User: My target is a pyridoxamine 5'-phosphate oxidase N-terminal domain-containing protein from the Terrabacteria group: MTLTTAEVWDAIANDGMFGVLAFVNRRGEARSVGVIYVTHDRSLLISTARDTWKVRHTAANPNVSMTITFPKRVPFLPFIRIPAATITFSGTAEILDVPDAPFEATRKLLRGLDFEGEPIDDHVIIRVTPRGDFVTYGIGMPITQMRSPEKARDRVPSGTTVNEPTTA

The starting design is an 87-residue minibinder: MTVKEIVAINRAGARALIDYLDENPDEDLEEDQDFLKQLARYYMVDLKEALAAGVSKKELLKIVEHYSDAFEPFLAFYGEQVAIKNQ

Here is the predicted structure of the unmutated complex.
Amino acid sequence: MTLTTAEVWDAIANDGMFGVLAFVNRRGEARSVGVIYVTHDRSLLISTARDTWKVRHTAANPNVSMTITFPKRVPFLPFIRIPAATITFSGTAEILDVPDAPFEATRKLLRGLDFEGEPIDDHVIIRVTPRGDFVTYGIGMPITQMRSPEKARDRVPSGTTVNEPTTA
Amino acid sequence: MTVKEIVAINRAGARALIDYLDENPDEDLEEDQDFLKQLARYYMVDLKEALAAGVSKKELLKIVEHYSDAFEPFLAFYGEQVAIKNQ
Repeated sequence: MTLTTAEVWDAIANDGMFGVLAFVNRRGEARSVGVIYVTHDRSLLISTARDTWKVRHTAANPNVSMTITFPKRVPFLPFIRIPAATITFSGTAEILDVPDAPFEATRKLLRGLDFEGEPIDDHVIIRVTPRGDFVTYGIGMPITQMRSPEKARDRVPSGTTVNEPTTA
Repeated sequence: MTVKEIVAINRAGARALIDYLDENPDEDLEEDQDFLKQLARYYMVDLKEALAAGVSKKELLKIVEHYSDAFEPFLAFYGEQVAIKNQ
């Protein structure tokens, strides 16, 4: 089964909510943190406090990776855990001040918070644009088929590399 | 328990977590604390909206389960501390 780029973006936007952001510190050491995101224009937007490790390190080195997880449950037996579906990708991070980020996406990120103009100064938006392909596991599959890893795995272009250099 | 009671209890728990984290910043866990506060705020909003929309108990419990998966890795560490504060 082969997913389309649009199907993967639909899953990220509509079925997911949080994931792991991975980045590299100044010493070349990998770090990872949990984040909540929304999507806009084939990018992921993360709202966070300005003075955090994820902001400092992604500002200095924009090369990041993300994994988004999609828990699955057995109907009638919600306490039984099965492997989550996942989407993993590399991406480029960009730090935006809140007023410079897309307005509707920013409102979605902050819908549970009462941000006034003054509190906005304490927050920034990290925009992650996927680079290359999504690697997926178990997206759009019935639970019964997830035990076949070769059938559950897919690789799908992210559709975001619009300025890729012309190869010589 | 009723939909309203489930919402009230879970929103109270999420608020208590936010309050605990605001009062107990931890430099080594700053990123985890930021994530947990944002997750708790989203949870409180989703629960409030579900109550206002008149969802069934079954639908409400799906929301609770969805967020429980995200909170679970942290519950052992912070759950006792939040409970002590609320006693």

How does it sit on the target?

Model: The binder's helix 2 lays F35, Q38, L39 and Y42 around target I36, flanked by salt bridges to target K54 and R111. Helix 3 reaches target M17, F18, P71 and R73. All structures and binding effects here are model predictions, so experiments might show something different.

User: Binder E30, in helix 2, grazes target D51 and W53. What happens to binding if we go with E30R?

Model: Predicted binding is roughly unchanged. R30 forms a salt bridge and a backbone hydrogen bond with target D51, but exposure to water may make these worth little. The parent sequence, meaning the best design so far, stays the same.

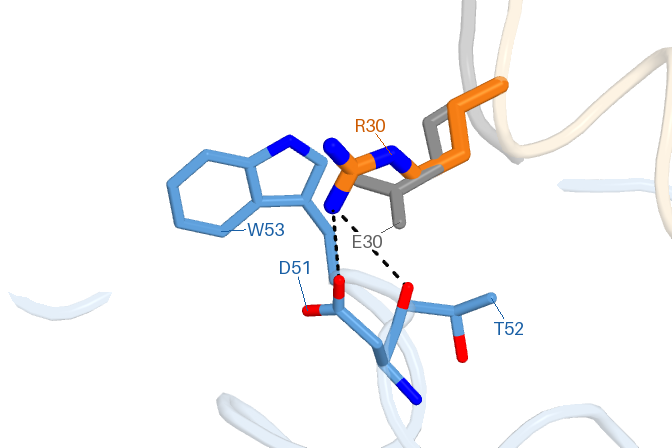
E30R beside target D51, T52 and W53, with the old side chain gray, the new one orange and target residues blue. In every panel, a dashed line is a polar contact in that particular model; the text goes by what most predictions agree on, which may be fewer bonds.

User: F74, in helix 3, has no lasting target contact. Is F74A likely to make the binder stickier?

Model: No, likely unchanged. A74 finds no stable partner either, and salt bridges appearing elsewhere, to target E116 and E118, bring no net benefit. The parent keeps F74.

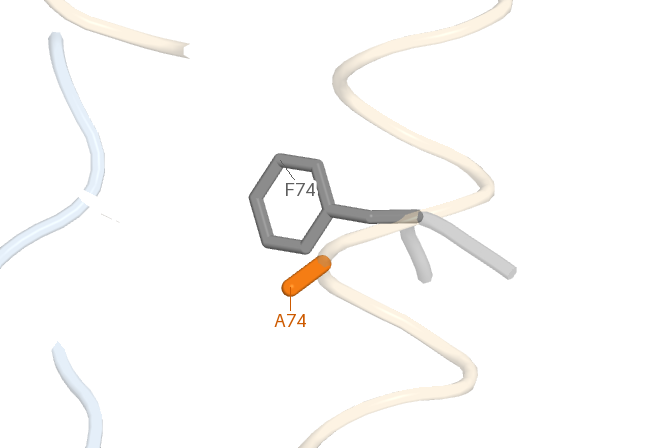
F74A, with the old binder overlaid on the new pose and no target residue near enough to draw.

User: H66, in helix 3, brushes target M17 and F18. Predict the outcome of H66V on complex formation.

Model: It is predicted to be unaffected. Valine rests against target F18, probably too small a hydrophobic gain to matter, and is not kept.

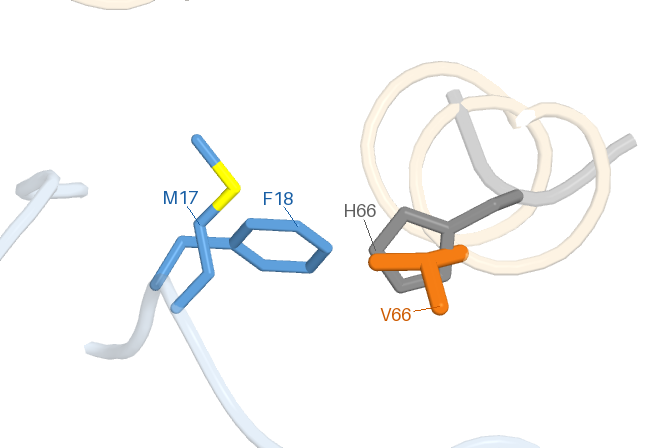
H66V near target M17 and F18.

User: What about Y42L+E65Q? In helix 2, Y42 touches target M17, I36, L109 and R111 and hydrogen-bonds to the L109 backbone. In helix 3, E65 just reaches target R73.

Model: Predicted binding improves, and this becomes the parent sequence. L42 sits against target I36 and K108, and Q65 against target R73, although binder D46 loses its salt bridge. Leucine may fit this hydrophobic patch more easily than bulky tyrosine, but the step cannot assign credit to either substitution.

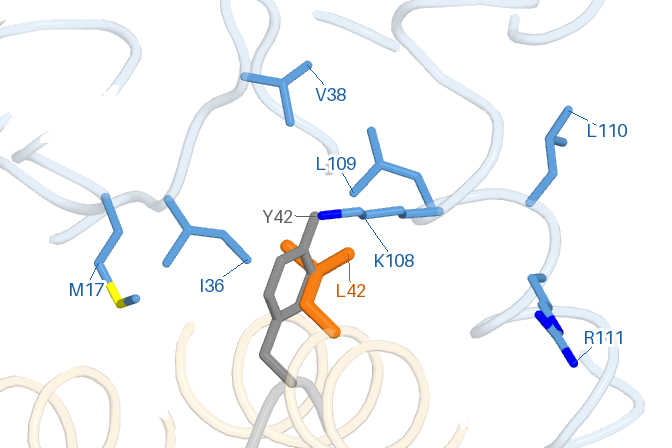
Y42L among target M17, I36, V38, K108, L109, L110 and R111.

User: F35, in helix 2, lies along the target strand at G34, V35 and I36. Would F35L make the binder stickier?

Model: No, likely less sticky, so F35 stays. Leucine keeps those contacts and adds target F18, but binder D34 loses its contact with target T52, and binder Q38 its packing with target S47 and T48. Leucine's shape may unsettle this stretch of helix.

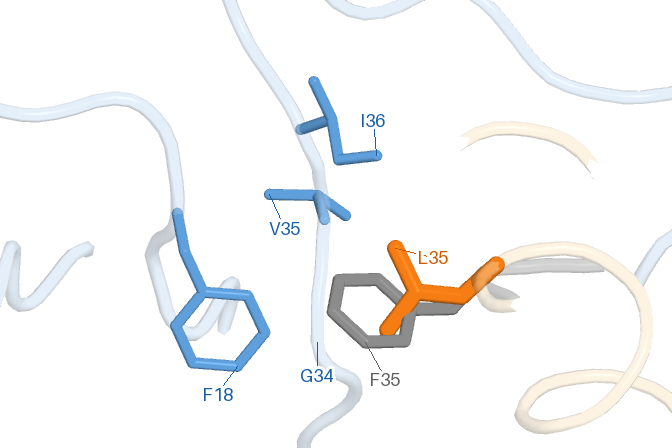
F35L against target F18, G34, V35 and I36.

User: F74 still has no stable target partner. Predict how F74A affects complex formation in this parent.

Model: Complex formation is predicted to be strongly favored, and F74A joins the parent sequence. A74 now meets target F18, binder L39 and E72 reach target M17 and P71, and binder D46 regains its salt bridge. Removing the ring plausibly lets helix 3 settle closer. Since the same substitution is neutral in the starting design, its benefit appears to depend on Y42L+E65Q.

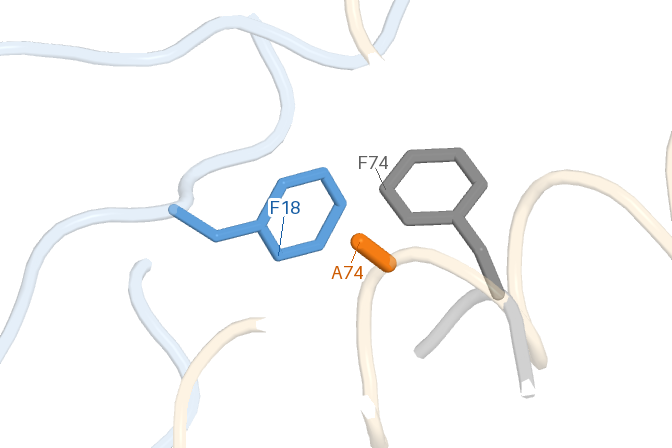
F74A beside target F18, with the old binder overlaid on the new pose.

User: L39, in helix 2, nestles against target M17 and I36. What happens to binding with L39M?

Model: It is predicted to get much weaker, so L39 stays. Methionine keeps target I36 but trades M17 for F18, while helix 3 loses contacts with target M17, T69 and P71. The longer side chain may disturb how both helices sit.

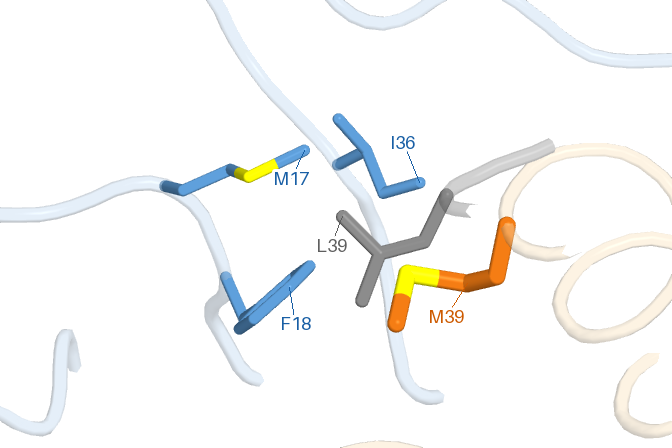
L39M with target M17, F18 and I36.

User: H66 and Y67, in helix 3, both lean on target M17. Is H66F+Y67Q likely to be stickier?

Model: No, likely far less sticky, and the pair is dropped. The variant has no reliably modelled placement, so its contacts cannot explain the result. Losing tyrosine's packing or crowding in phenylalanine could each contribute.

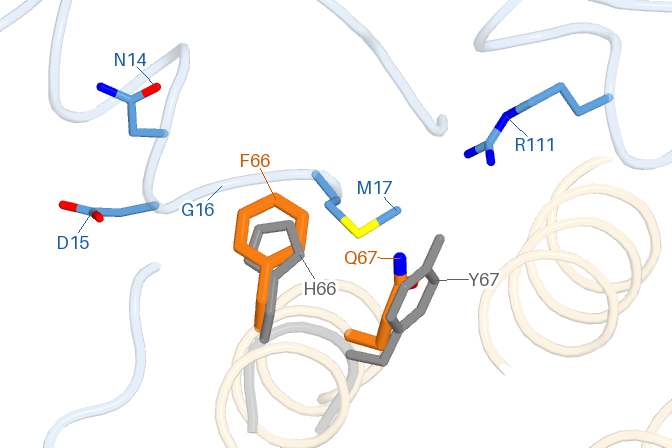
H66F+Y67Q overlaid on the parent's pose, near target N14, D15, G16, M17 and R111.

User: In this parent, E30 makes no persistent target contact. What is the prediction for E30R now?

Model: Complex formation is predicted to be unaffected. R30 hydrogen-bonds to the backbone of target D51, but this peripheral bond again seems to add little. E30 stays.

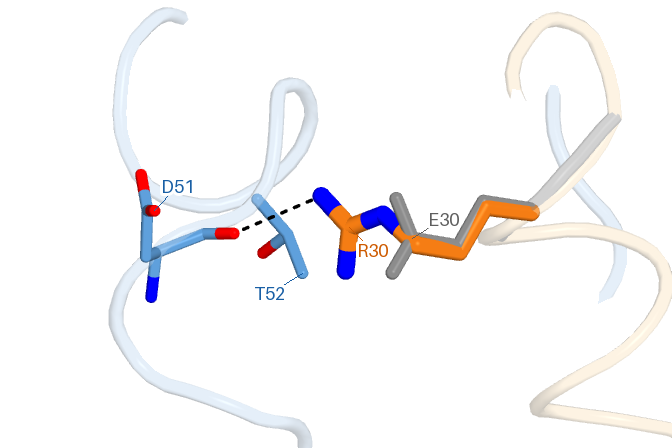
E30R near target D51 and T52.

User: In helix 3, D69 touches target P71 and pairs with target R73, while P73 contacts target F18, T69 and P71. What happens with D69N+P73S?

Model: Very little; predicted binding is about the same, and neither is kept. N69 retains target P71 but loses the salt bridge, while S73 retains target F18 and hydrogen-bonds to target T69. The effects may cancel, or both may be small.

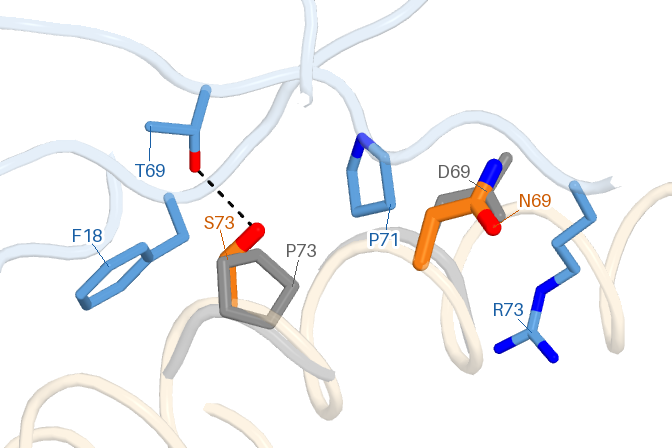
D69N+P73S with target F18, T69, P71 and R73.

User: Is P73N, replacing that same proline against target F18, T69 and P71, likely to add stickiness?

Model: No, the binder is likely less sticky, so P73 stays. Asparagine keeps target F18 and P71 and hydrogen-bonds to the side chain and backbone of target T69, yet binder E72 loses its contact with P71. An amide larger than serine may cost more to accommodate and strip of water than its bonds repay.

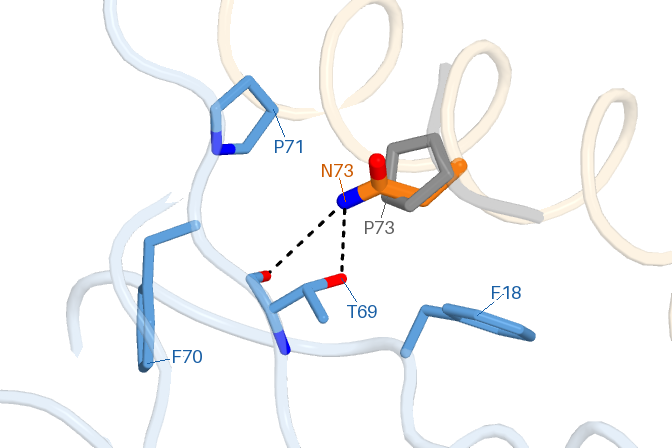
P73N beside target F18, T69, F70 and P71.

User: Predict the outcome of P73A at that same patch.

Model: It is predicted to leave complex formation unaffected, and is not kept. Alanine touches only target F18, while binder E72 gains a salt bridge to target R81. A compact side chain seems sufficient here, with or without proline's ring.

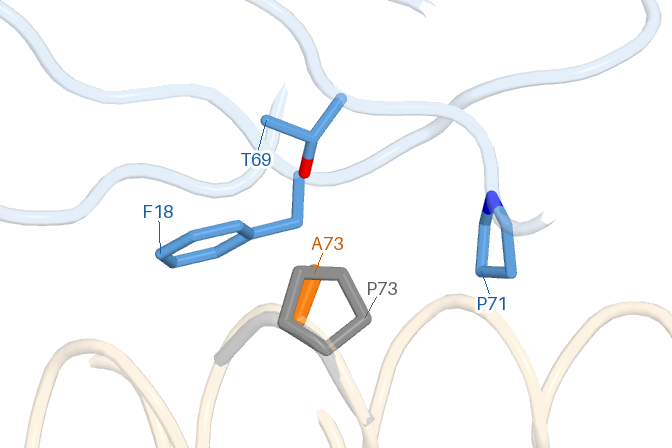
P73A with target F18, T69 and P71.

User: In helix 2, R41 lies against target G112 and E116, and V45 against target R111 and F115. What does R41K+V45I do to binding?

Model: Modelled binding hardly moves, so the parent stands. K41 touches target F115 and forms a salt bridge with target E118, and I45 keeps valine's partners. Preserving both the positive charge and the branched hydrophobic group probably explains the tolerance.

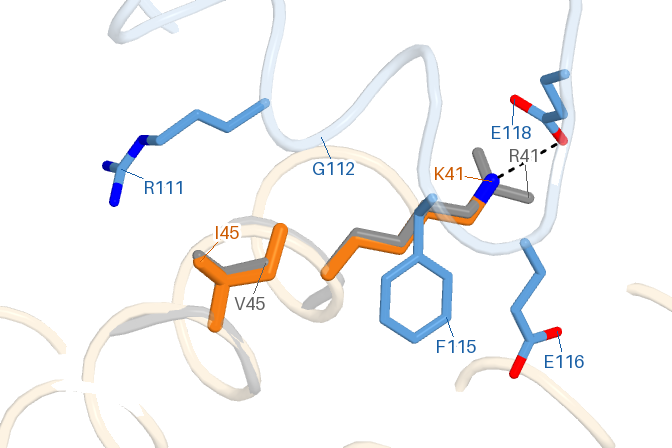
R41K+V45I among target R111, G112, F115, E116 and E118.

User: E31, in helix 2, touches target T52 and W53, hydrogen-bonds to the target backbone at W53 and K54, and pairs with that lysine's charge. A70, in helix 3, touches target M17. Is E31S+A70M likely to be stickier?

Model: No, likely much less sticky, and both are discarded. S31 keeps the backbone bonds but lacks the salt bridge. M70 contacts target M17 and F18, while binder L39 loses target M17 and binder Q38 its hydrogen bond to target S47. Lost charge, added bulk or both could be responsible.

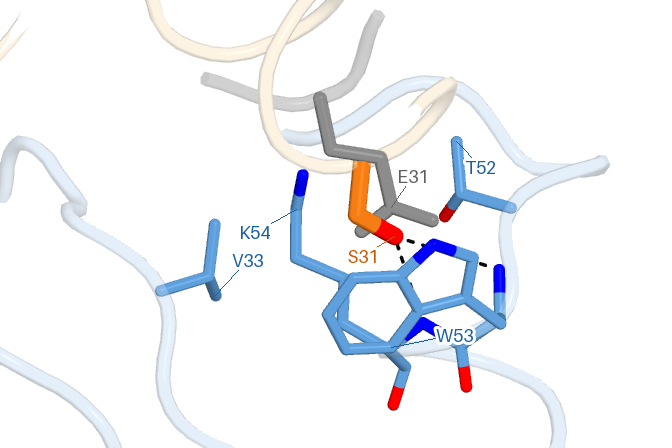
E31S near target V33, T52, W53 and K54.

User: F35 now rests on target F18 and G34. Predict the effect of F35T on complex formation.

Model: It is predicted to be favored, and F35T enters the parent sequence. Threonine contacts target F18, G34, V35 and I36 and hydrogen-bonds to the G34 backbone. Binder D32 also gains a bond to that backbone and touches target V33. A small polar side chain may suit this strand by offering a bond that phenylalanine and leucine cannot, although the leucine result comes from an earlier parent.

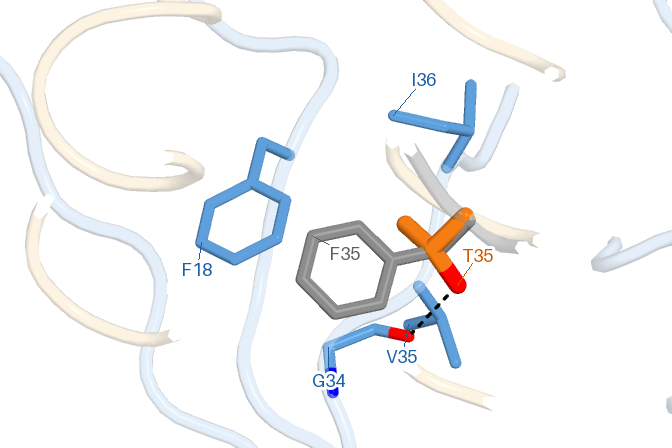
F35T against target F18, G34, V35 and I36.

User: D46, in helix 2, forms a salt bridge with target R111. What happens if we go with D46E?

Model: Expected binding is roughly unchanged, and D46 stays. The longer glutamate only skims target R111, while binder L42 gains contact with that arginine. The salt bridge may contribute little.

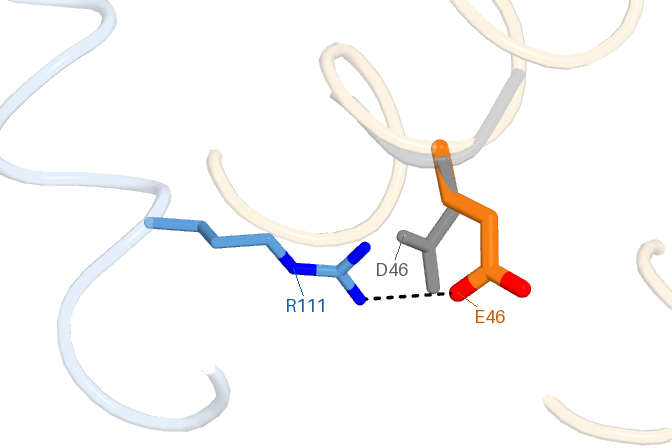
D46E beside target R111.

User: Is D46T, replacing the same partner of target R111, likely to make the binder stickier?

Model: No, likely unchanged, so it is not kept. Threonine hydrogen-bonds to target R111, suggesting that a neutral polar group serves about as well as a charge.

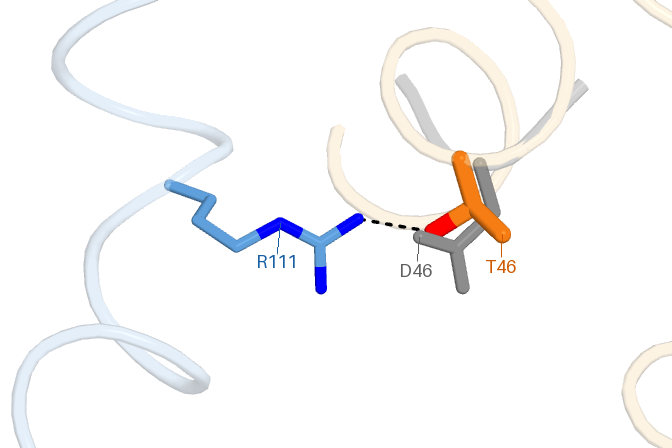
D46T beside target R111.

User: Which design comes out best, and what does this target want from a binder?

Model: The best carries F35T+Y42L+E65Q+F74A and is predicted to bind far better than the start, with a confidently modelled interface: MTVKEIVAINRAGARALIDYLDENPDEDLEEDQDTLKQLARLYMVDLKEALAAGVSKKELLKIVQHYSDAFEPALAFYGEQVAIKNQ

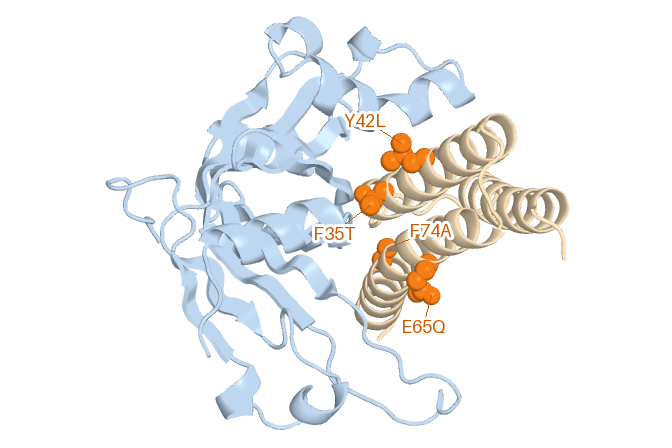
The final complex, with the target pale blue, the binder pale orange and side chains that differ from the start as orange spheres.

The predictions favor a close fit over target M17, F18 and the strand from V33 to I36. On binder helix 2, that means threonine at 35 to bond with the strand's backbone and leucine at 39 against target M17 and I36. Leucine at 42 and glutamine at 65 are supported only as a pair. With them in place, helix 3 does best with alanine at 74 and a compact residue at 73, both against target F18, while binder F77 covers target F18, V20 and the strand nearby.

Around this center, binder E31 pairs with target K54, binder R41 with target E116 and E118, and binder D46 and D69 with target R111 and R73. Several of these charged positions tolerate substitution, and an extra salt bridge from position 30 brings no predicted gain.

The predictions disfavor leucine at 35, methionine at 39 and asparagine at 73, along with H66F+Y67Q and E31S+A70M. Overall they favor side chains that appear to let both helices settle together, and a substitution that is neutral in one parent can matter greatly in another.